Student: One arginine stands out at this site, on a helix right beside a leucine, pairing a long charged side chain with a greasy one. The target is a ScbR family autoregulator-binding transcription factor from Actinomycetes.

Its sequence: MPRQERAERTRQLLVEAAAASFDADGYTMTGLGDVTRLSGMSKGALYFHFGSKEQLAEAVLAGSRDGLRESIREARGSGGSTIQYLIDLCHGLARRVDDDVVFRAGLRLTGDPGLDASICPSPQTSWVLMVRLLLKRAADRREVRTDAPVEVTATLLAAAVTGVEVLARQDSQWLDREVITRLWRAVLPALVPPEELARLDASGSNLEPDPPFPAPDAMSPEPGTAGCSRLDATPA

The starting nanobody: QVQLVESGGGLVQAGGSLRLSCAASGSISSRAYMGWYRQAPGKQRELVAAILSRNHIIYADSVKGRFTLSRDNAKNTVYLQMNSLKPEDTAVYYCNVFGRGDYWGQGTQVTVSS

A model of the two together, with the target as the first chain:
């Protein structure tokens, strides 16, 4: 095997082990010895790739941003309305919180009192802005009721996503598909007209990955600030 | 509180197979990190395999391709299928659960004869 390929694999294993420890115990209580134990790598291998615990945290945060971008991309495959895209994105993010240790750890590191807040902007602000943008787009496309309280609904959804993530740290059943589905079923009647409600799948659409999302806005996720990407990268 | 009960160790000839199991009692989060470590006489305890997420399992290089780790969340149990065993696999094997505490089993002996 090429030495560069082995070094990159070793680096990734160290990041994943660090993520596991950050997720379980937080930044302050994680030691570099925990990372070597969980990865099976030597202290020498760890120091070759990372000069500090803070550099490990930065790598975990970068991987978490990559996970968010992937979930945004995957939801585009729904092929449906803007509201269906948002439903599918929430289900996809819930699954990623459950399945992806690096993504989950990145959420845990954000706002950790032991980590310098200047490393990354708050992801809650970015999520609120993204939800507002998507609901505005849905309204422009006439997918929502004319009397829908769009700004209040955006606030409610952003608060619900944040709250579910926090609750899930204690009990992962909050991320179950049925829980997310019930929350959407409670919100959708006030948000969308009955004819649109009949077209929506609150449990998430089962669209095959082969159908591409119709040509969305030309916006791609913007190149982030060096060393830290904003969580509000423009979807679609 | 979590108690871990390992089973499945024993004596086997080189090239043979064993299946270790570790059943956890008590409440374990589906996010708990579970794995196996081993310690040969006079050596440090070393990672054998660990589940970091549903889609990611780490194996030590020395066991990769020969050992398979799996987890049954409904039974709070992890399994280590050990194939093509070698005398250097001889060790006490420990189950570990990490996350909201650090819990270890008492260990099960695996001995691989030539």
């Amino acid at each position: 095997m090429p030495r560069q390929e082995r070094a990159e694999r070793t680096r990734q294993l160290l990041v994943e082990a660090a993520a596991a420890s950050f997720d379980a115990d937080g930044y302050t209580m994680t030691g570099l010895g925990d990372v070597t134990r969980l990865s099976g790598m030597s202290k020498g291998a760890l120091y070759f790739h990372f000069g500090s615990k803070e550099q490990l945290a930065e790598a975990v945060l970068a991987g978490s941003r990559d996970g968010l971008r992937e979930s945004i991309r995957e939801a585009r495959g729904s092929g449906g309305s803007t509201i269906q895209y948002l439903i599918d994105l929430c289900h996809g993010l819930a699954r990623r919180v459950d399945d992806d240790v690096v993504f989950r750890a990145g959420l845990r590191l954000t706002g950790d009192p032991g980590l310098d807040a200047s490393i990354c902007p708050s992801p809650q602000t970015s999520w609120v802005l993204m939800v507002r943008l998507l609901l505005k787009r849905a309204a422009d496309r006439r997918e929502v009721r004319t009397d829908a309280p769009v700004e209040v609904t955006a606030t409610l959804l952003a608060a619900a996503v944040t709250g579910v993530e926090v609750l899930a740290r204690q009990d992962s059943q909050w991320l179950d598909r049925e829980v997310i589905t019930r929350l959407w079923r409670a919100v959708l009647p006030a948000l969308v007209p009955p004819e649109e409600l009949a077209r929506l799948d609150a449990s998430g659409s089962n669209l095959e990955p082969d159908p591409p999302f119709p040509a969305p806005d030309a916006m791609s996720p913007e190149p982030g600030t060096a060393g830290c990407s904003r969580l509000d990268a423009t979807p679609a | 509180q979590v108690q871990l009960v390992e089973s499945g160790g024993g004596l086997v000839q080189a090239g043979g197979s064993l299946r270790l199991s570790c059943a956890a009692s008590g409440s374990i989060s589906s996010r708990a990190y579970m794995g196996w470590y081993r310690q040969a006489p006079g050596k440090q305890r070393e990672l054998v395999a660990a589940i970091l997420s549903r889609n990611h399992i780490i194996y030590a290089d020395s066991v990769k391709g020969r050992f398979t780790l799996s987890r049954d969340n409904a039974k709070n149990t992890v399994y280590l299928q050990m194939n093509s065993l070698k005398p250097e696999d001889t060790a006490v094997y420990y189950c570990n659960v990490f996350g909201r505490g650090d819990y270890w089993g008492q260990g099960t002996q695996v001995t691989v004869s030539s």

Tutor: Numbering runs sequentially along each chain, with no antibody scheme. All structures and binding outcomes here come from computation, and none has been measured. At the start, the nanobody has no reliably predicted position on the target. Each round alters the best design so far, the parent.

Student: What does Y33N do in the binder's CDR1?

Tutor: It brings a predicted loss. A large aromatic ring becomes a small amide, but neither version docks convincingly, so contacts cannot say why. We keep the starting design.

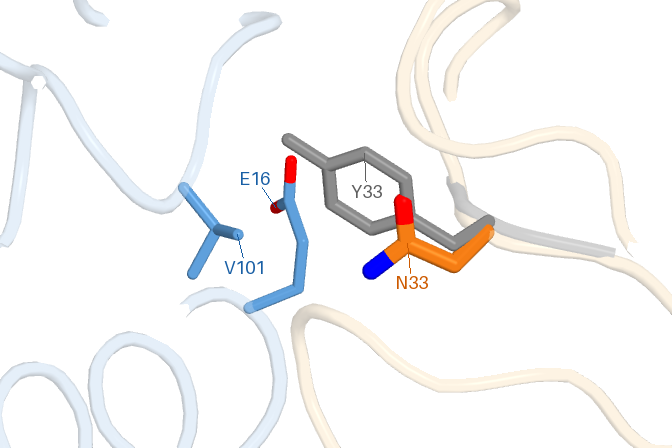
Y33N near target E16 and V101, with the old binder overlaid on the new pose, the old side chain gray, the new one orange and target residues blue. Only one of the repeated predictions is pictured each time, with dashes for its possible hydrogen bonds; the description keeps to bonds found in a majority of the models.

Student: And F98W, in CDR3?

Tutor: The predicted effect is about neutral. With either ring the placement remains uncertain, so we learn little about the room available there. The parent stays.

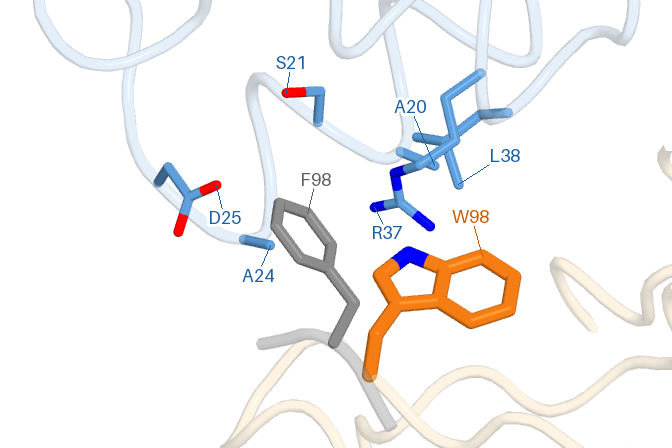
F98W beside target A20, S21, A24 and L38.

Student: What about R31S, in CDR1?

Tutor: That is a large predicted gain, and it becomes the parent. A well-defined complex appears, in which binder S31 hydrogen-bonds to target R104 and the backbone of target D98, and rests against target D99. Arginine might seem suited to those aspartates, but it was probably too bulky, and may have been repelled by R104.

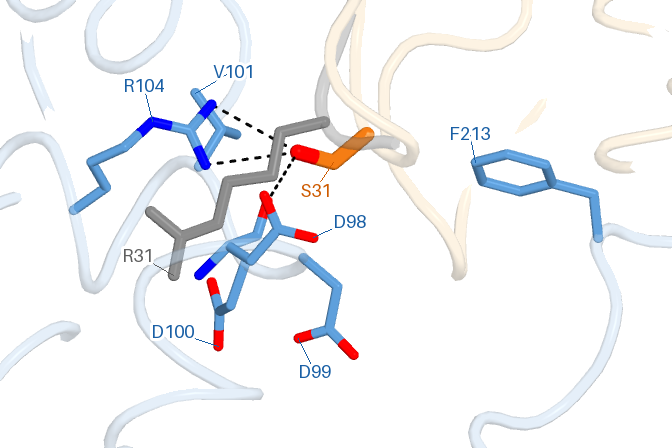
R31S among target D98, D99 and R104, with the old binder overlaid on the new pose.

Student: How does N96I fare, at the base of CDR3?

Tutor: It is a much poorer predicted binder, and is dropped. Binder N96 hydrogen-bonds to R37, the target arginine you noticed. Isoleucine cannot make that bond, and the docking becomes uncertain, suggesting that R37 needs a polar partner here.

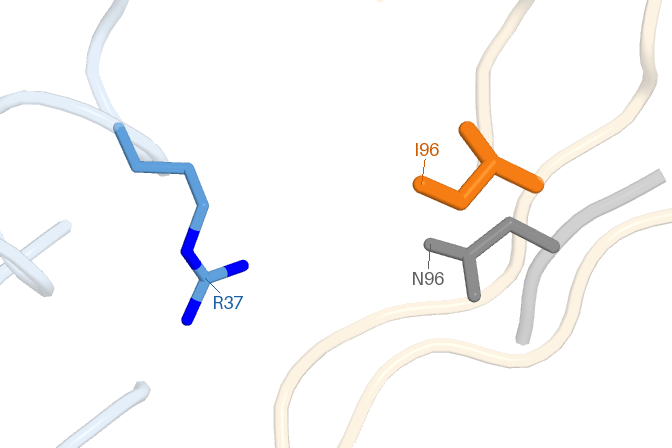
N96I next to target R37.

Student: Suppose Y33F and F98Q come together?

Tutor: The predicted effect is strongly negative, so neither is kept. Binder Y33 touches target L38 and hydrogen-bonds to its backbone, while binder F98 covers target A20, S21, A24 and L38. The variant has no dependable placement. Removing the hydroxyl or putting an amide on that largely nonpolar patch could each be responsible.

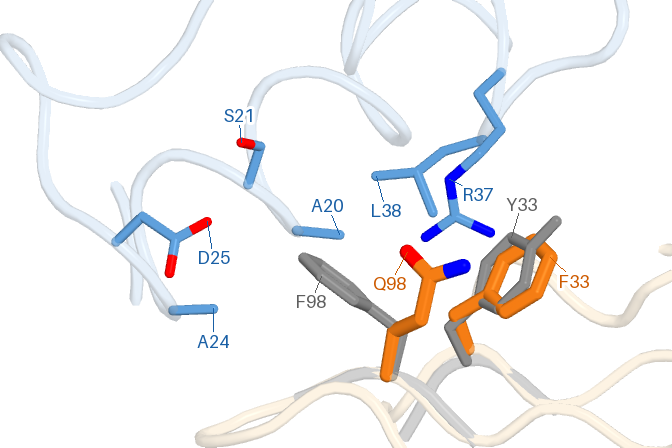
Y33F and F98Q near target A20, A24 and L38, with the variant overlaid on the parent's pose.

Student: What happens with R100W, in CDR3?

Tutor: A large predicted loss, leaving the parent in place. Binder R100 lies near target R108, so removing its charge might look helpful, yet with tryptophan the model cannot settle on a complex. The rigid ring may fit badly, though the contacts do not establish that.

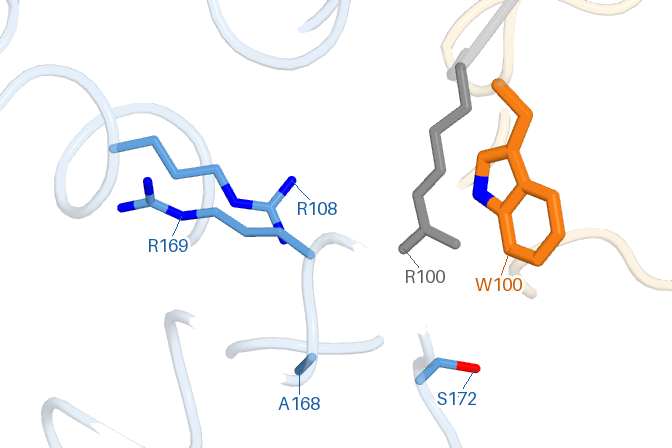
R100W near target R108, R169 and S172, with the variant overlaid on the parent's pose.

Student: And L52I with R54K, both in CDR2?

Tutor: The pair makes a better predicted binder, and both carry forward. Binder I52 keeps the leucine's contact with target E16 and A17 but leaves L13. Binder R54 formed a salt bridge with target D99, touched F213 and sat near the positive target R96. K54 keeps the bridge, adds one to target D210, and loses both other neighbours. Binder L47 also meets target G40. Reduced repulsion is plausible, but neither replacement is tested alone.

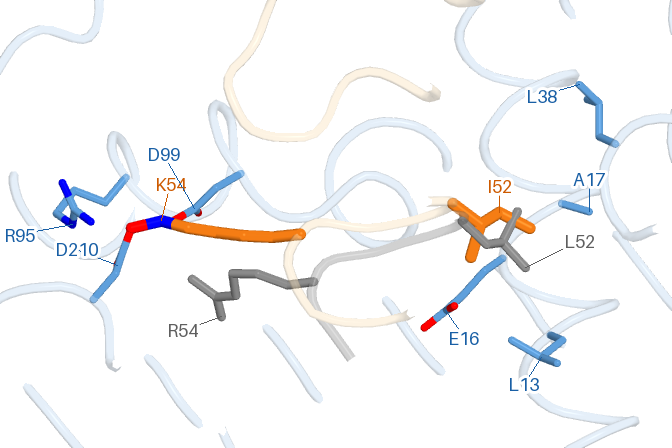
L52I and R54K with target L13, E16, A17, D99 and D210.

Student: What if I57P in CDR2 is combined with R100W?

Tutor: The predicted effect is strongly negative, and both are discarded. In this parent, binder R100 hydrogen-bonds to the backbone of target R169 and Q170, while binder I57 has no lasting target contact. The variant cannot be placed with confidence. Tryptophan was already costly alone, and proline could also distort the loop.

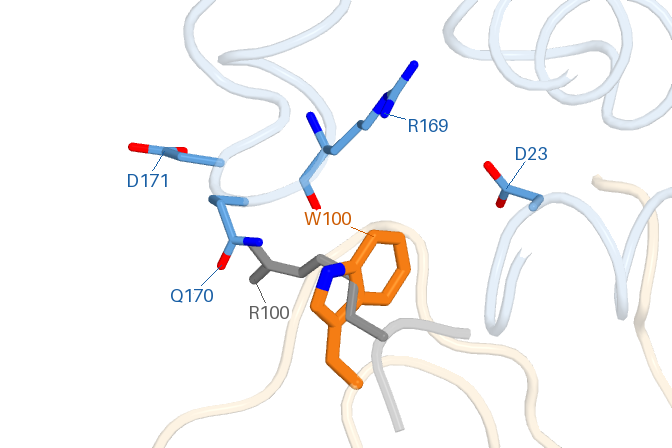
R100W beside target D23, R169, Q170 and D171.

Student: How about F98L?

Tutor: A predicted gain, giving a new parent. Binder L98 still covers target A20, A24 and L38, letting go of S21. In CDR1, hydrogen bonds form from binder S27 to the backbone of target S172, from binder S29 to target R104, and from the backbone of binder S30 to target D98. The L47 contact with target G40 disappears. Perhaps the smaller hydrophobe lets the nanobody seat itself better.

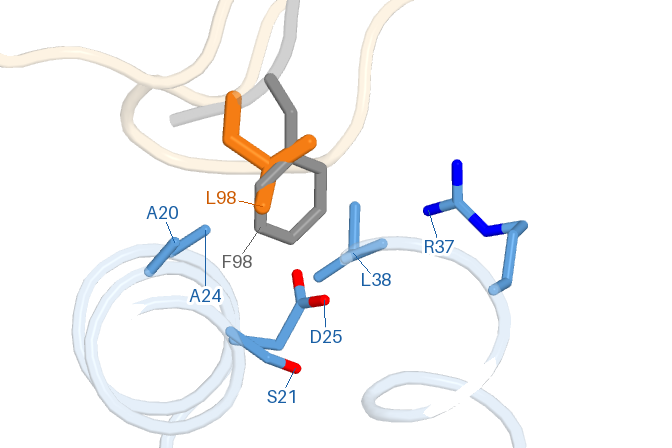
F98L against target A20, S21, A24 and L38.

Student: Does I52V change anything?

Tutor: Predicted binding is about the same. Binder I52 now touches only target E16, whereas valine reaches L13, E16 and A17 as the nanobody shifts. Binder S27 and N55 gain hydrogen bonds to target D171 and E16 respectively, and binder H56 meets target Q12. Extra contacts need not add up to an advantage, and I52 stays.

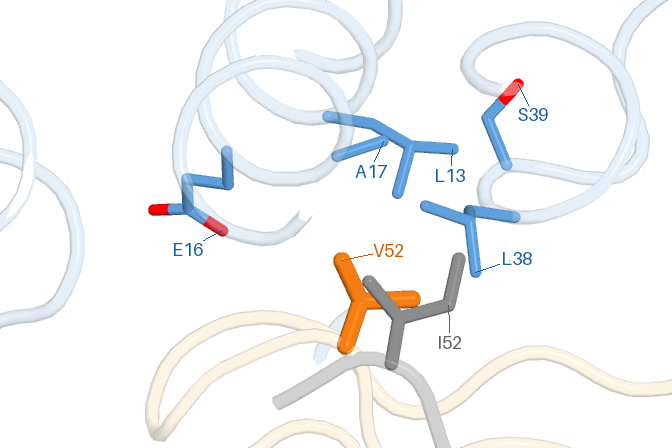
I52V near target L13, E16 and A17.

Student: And G99D with R100G, in CDR3?

Tutor: Again there is little predicted change, so the parent stands. Binder G99 and R100 only graze the target, around D23, A24, R169 and Q170. The new aspartate approaches target D23, a like charge, and the new glycine makes scant contact. Binder S31 gains a backbone bond with target D98, while binder G101 loses its own with target A24. Effects may cancel, but the arginine appears dispensable in this combination.

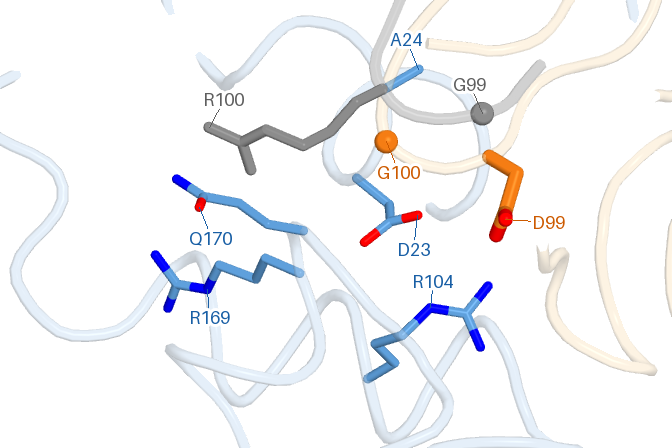
G99D and R100G near target D23, A24, R169 and Q170.

Student: What does K54D do?

Tutor: It makes a far poorer predicted binder, and lysine is retained. Binder K54 lies against target D99 in a salt bridge. Aspartate reverses the charge, and no reliable complex remains, probably because attraction has turned into repulsion.

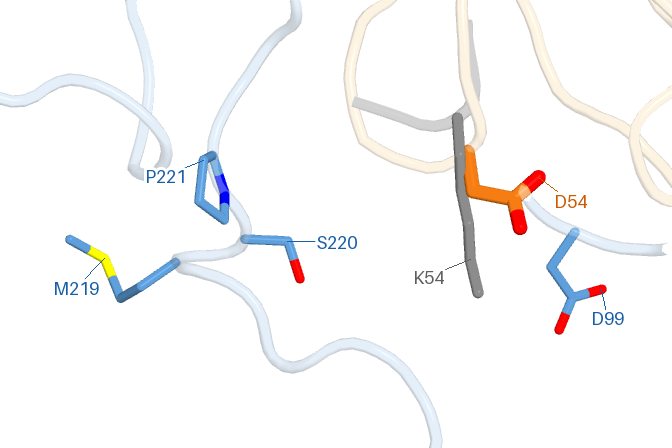
K54D near target D99, M219, S220 and P221.

Student: What about S30R, in CDR1?

Tutor: The predicted effect is negative, so serine stays. Binder S30 hydrogen-bonds to target D98 through both backbone and side chain. Arginine trades these for salt bridges with target D98 and D99, while the nanobody moves and binder S29 bonds to the backbone of that D98. The snug serine arrangement seems worth more than charge pairing at the end of a long side chain.

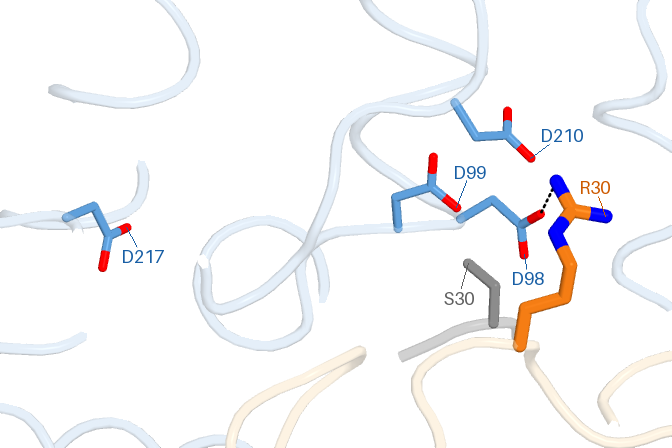
S30R with target D98, D99, D210 and D217.

Student: Suppose S53A in CDR2 is paired with L98I?

Tutor: That gives a large predicted loss, and neither is kept. Binder A53 still touches target E16 but lacks serine's hydrogen bond to it. Binder I98 holds only target L38, leaving A20 and A24. The backbone bonds from binder S30 to target D98 and binder G101 to target A24 also go. Either replacement could contribute.

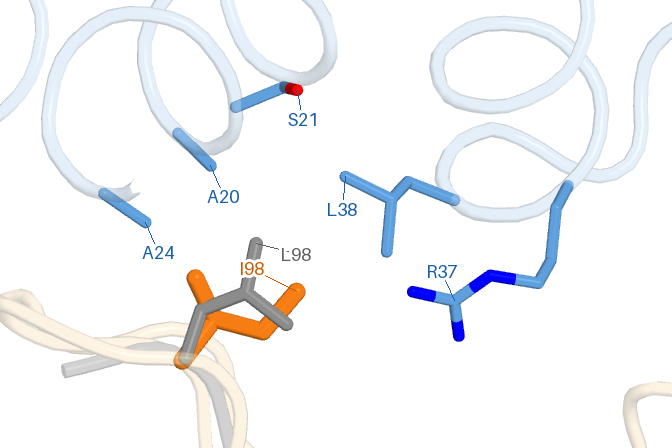
L98I beside target A20, A24 and L38.

Student: And S53T by itself?

Tutor: It is a poorer predicted binder, so S53 remains. Threonine has a hydroxyl and touches target E16, yet the hydrogen bond is gone, perhaps because its methyl forces another orientation. Binder S30 loses its bonds to target D98, and binder S27 its bond to the backbone of target S172, although binder S29 gains one to the backbone of target D98.

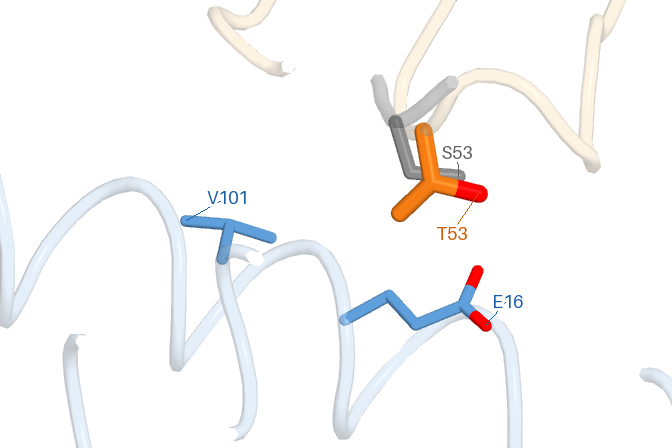
S53T near target E16 and V101.

Student: How do S27R in CDR1 and L98Y fare together?

Tutor: They bring a large predicted loss and are set aside. Binder R27 still hydrogen-bonds to target S172, though not its backbone, and adds contact with Q173 and a salt bridge to D176. Binder Y98 covers the leucine's patch plus target S21, and bonds to target D25. But the nanobody shifts: binder Y37 and N96 lose hydrogen bonds to target R37, and binder S30's backbone releases target D98 as S29 picks it up. The added bulk may cost more than the new contacts supply, though we cannot apportion it.

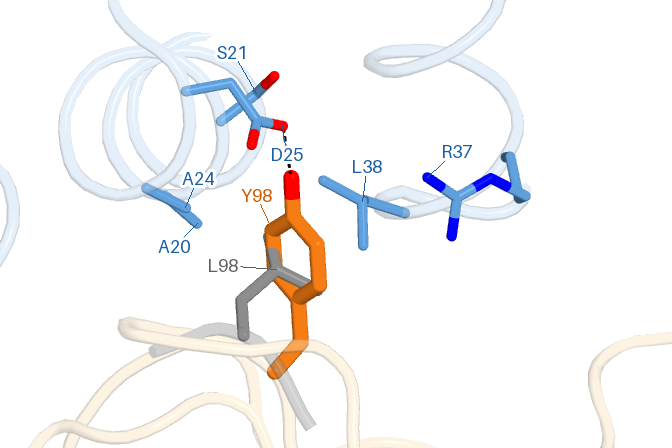
L98Y with target A20, S21, A24, D25, R37 and L38.

Student: What about I52M with L98I?

Tutor: The predicted effect is strongly negative, and the parent is unchanged. Binder M52 adds target A17 to the E16 contact, but binder I98 again reaches only target L38. In CDR1, S27, S29 and the S30 backbone lose hydrogen bonds to the target's S172 backbone, R104 and D98 respectively. Isoleucine branches closer to the backbone than leucine and may fit the patch poorly, but it is never tested alone.

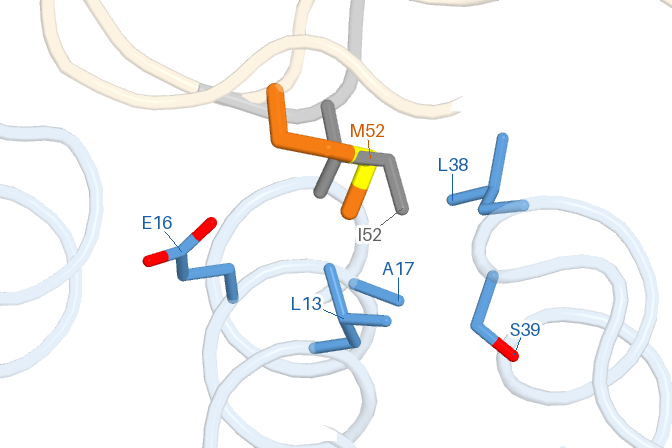
I52M near target L13, E16, A17 and L38.

Student: Which design comes out best overall?

Tutor: The one carrying R31S, L52I, R54K and F98L. It is a far better predicted binder than the start, with a confidently modelled interface.

Its sequence: QVQLVESGGGLVQAGGSLRLSCAASGSISSSAYMGWYRQAPGKQRELVAAIISKNHIIYADSVKGRFTLSRDNAKNTVYLQMNSLKPEDTAVYYCNVLGRGDYWGQGTQVTVSS

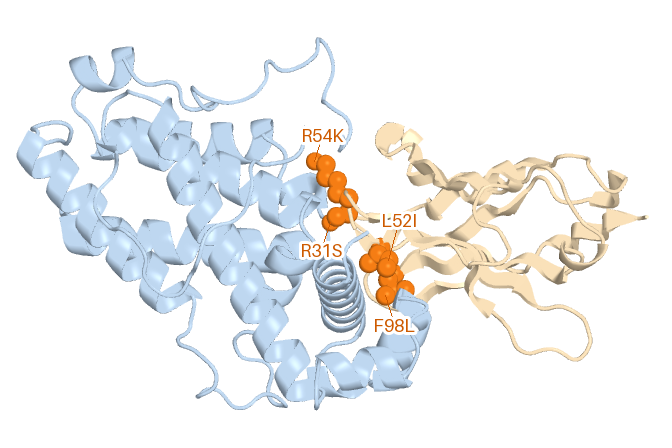
The final complex, with the target pale blue, the binder pale orange and side chains that differ from the start as orange spheres.

Student: So what does this target want from a binder?

Tutor: The predictions favor small polar side chains in CDR1. Serines at binder positions 29, 30 and 31 engage target D98, D99 and R104, while binder S27 holds target S172. In CDR2, they favor serine at 53, bonding to target E16 alongside binder H56, and a positive residue at 54, facing target D99. Isoleucine and valine serve about equally at 52.

On the target's A20, A24 and L38 patch, they favor leucine at binder position 98, with binder Y33 alongside. Target R37 is met by polar partners, binder Y37, N96 and D102, and by the ring of binder W104.

They argue against arginine at binder positions 30 and 31, asparagine at 33, threonine at 53, aspartate at 54, isoleucine at 96 and tryptophan at 100. Glutamine, isoleucine and tyrosine at 98 are also suspect, though each appears only alongside another replacement.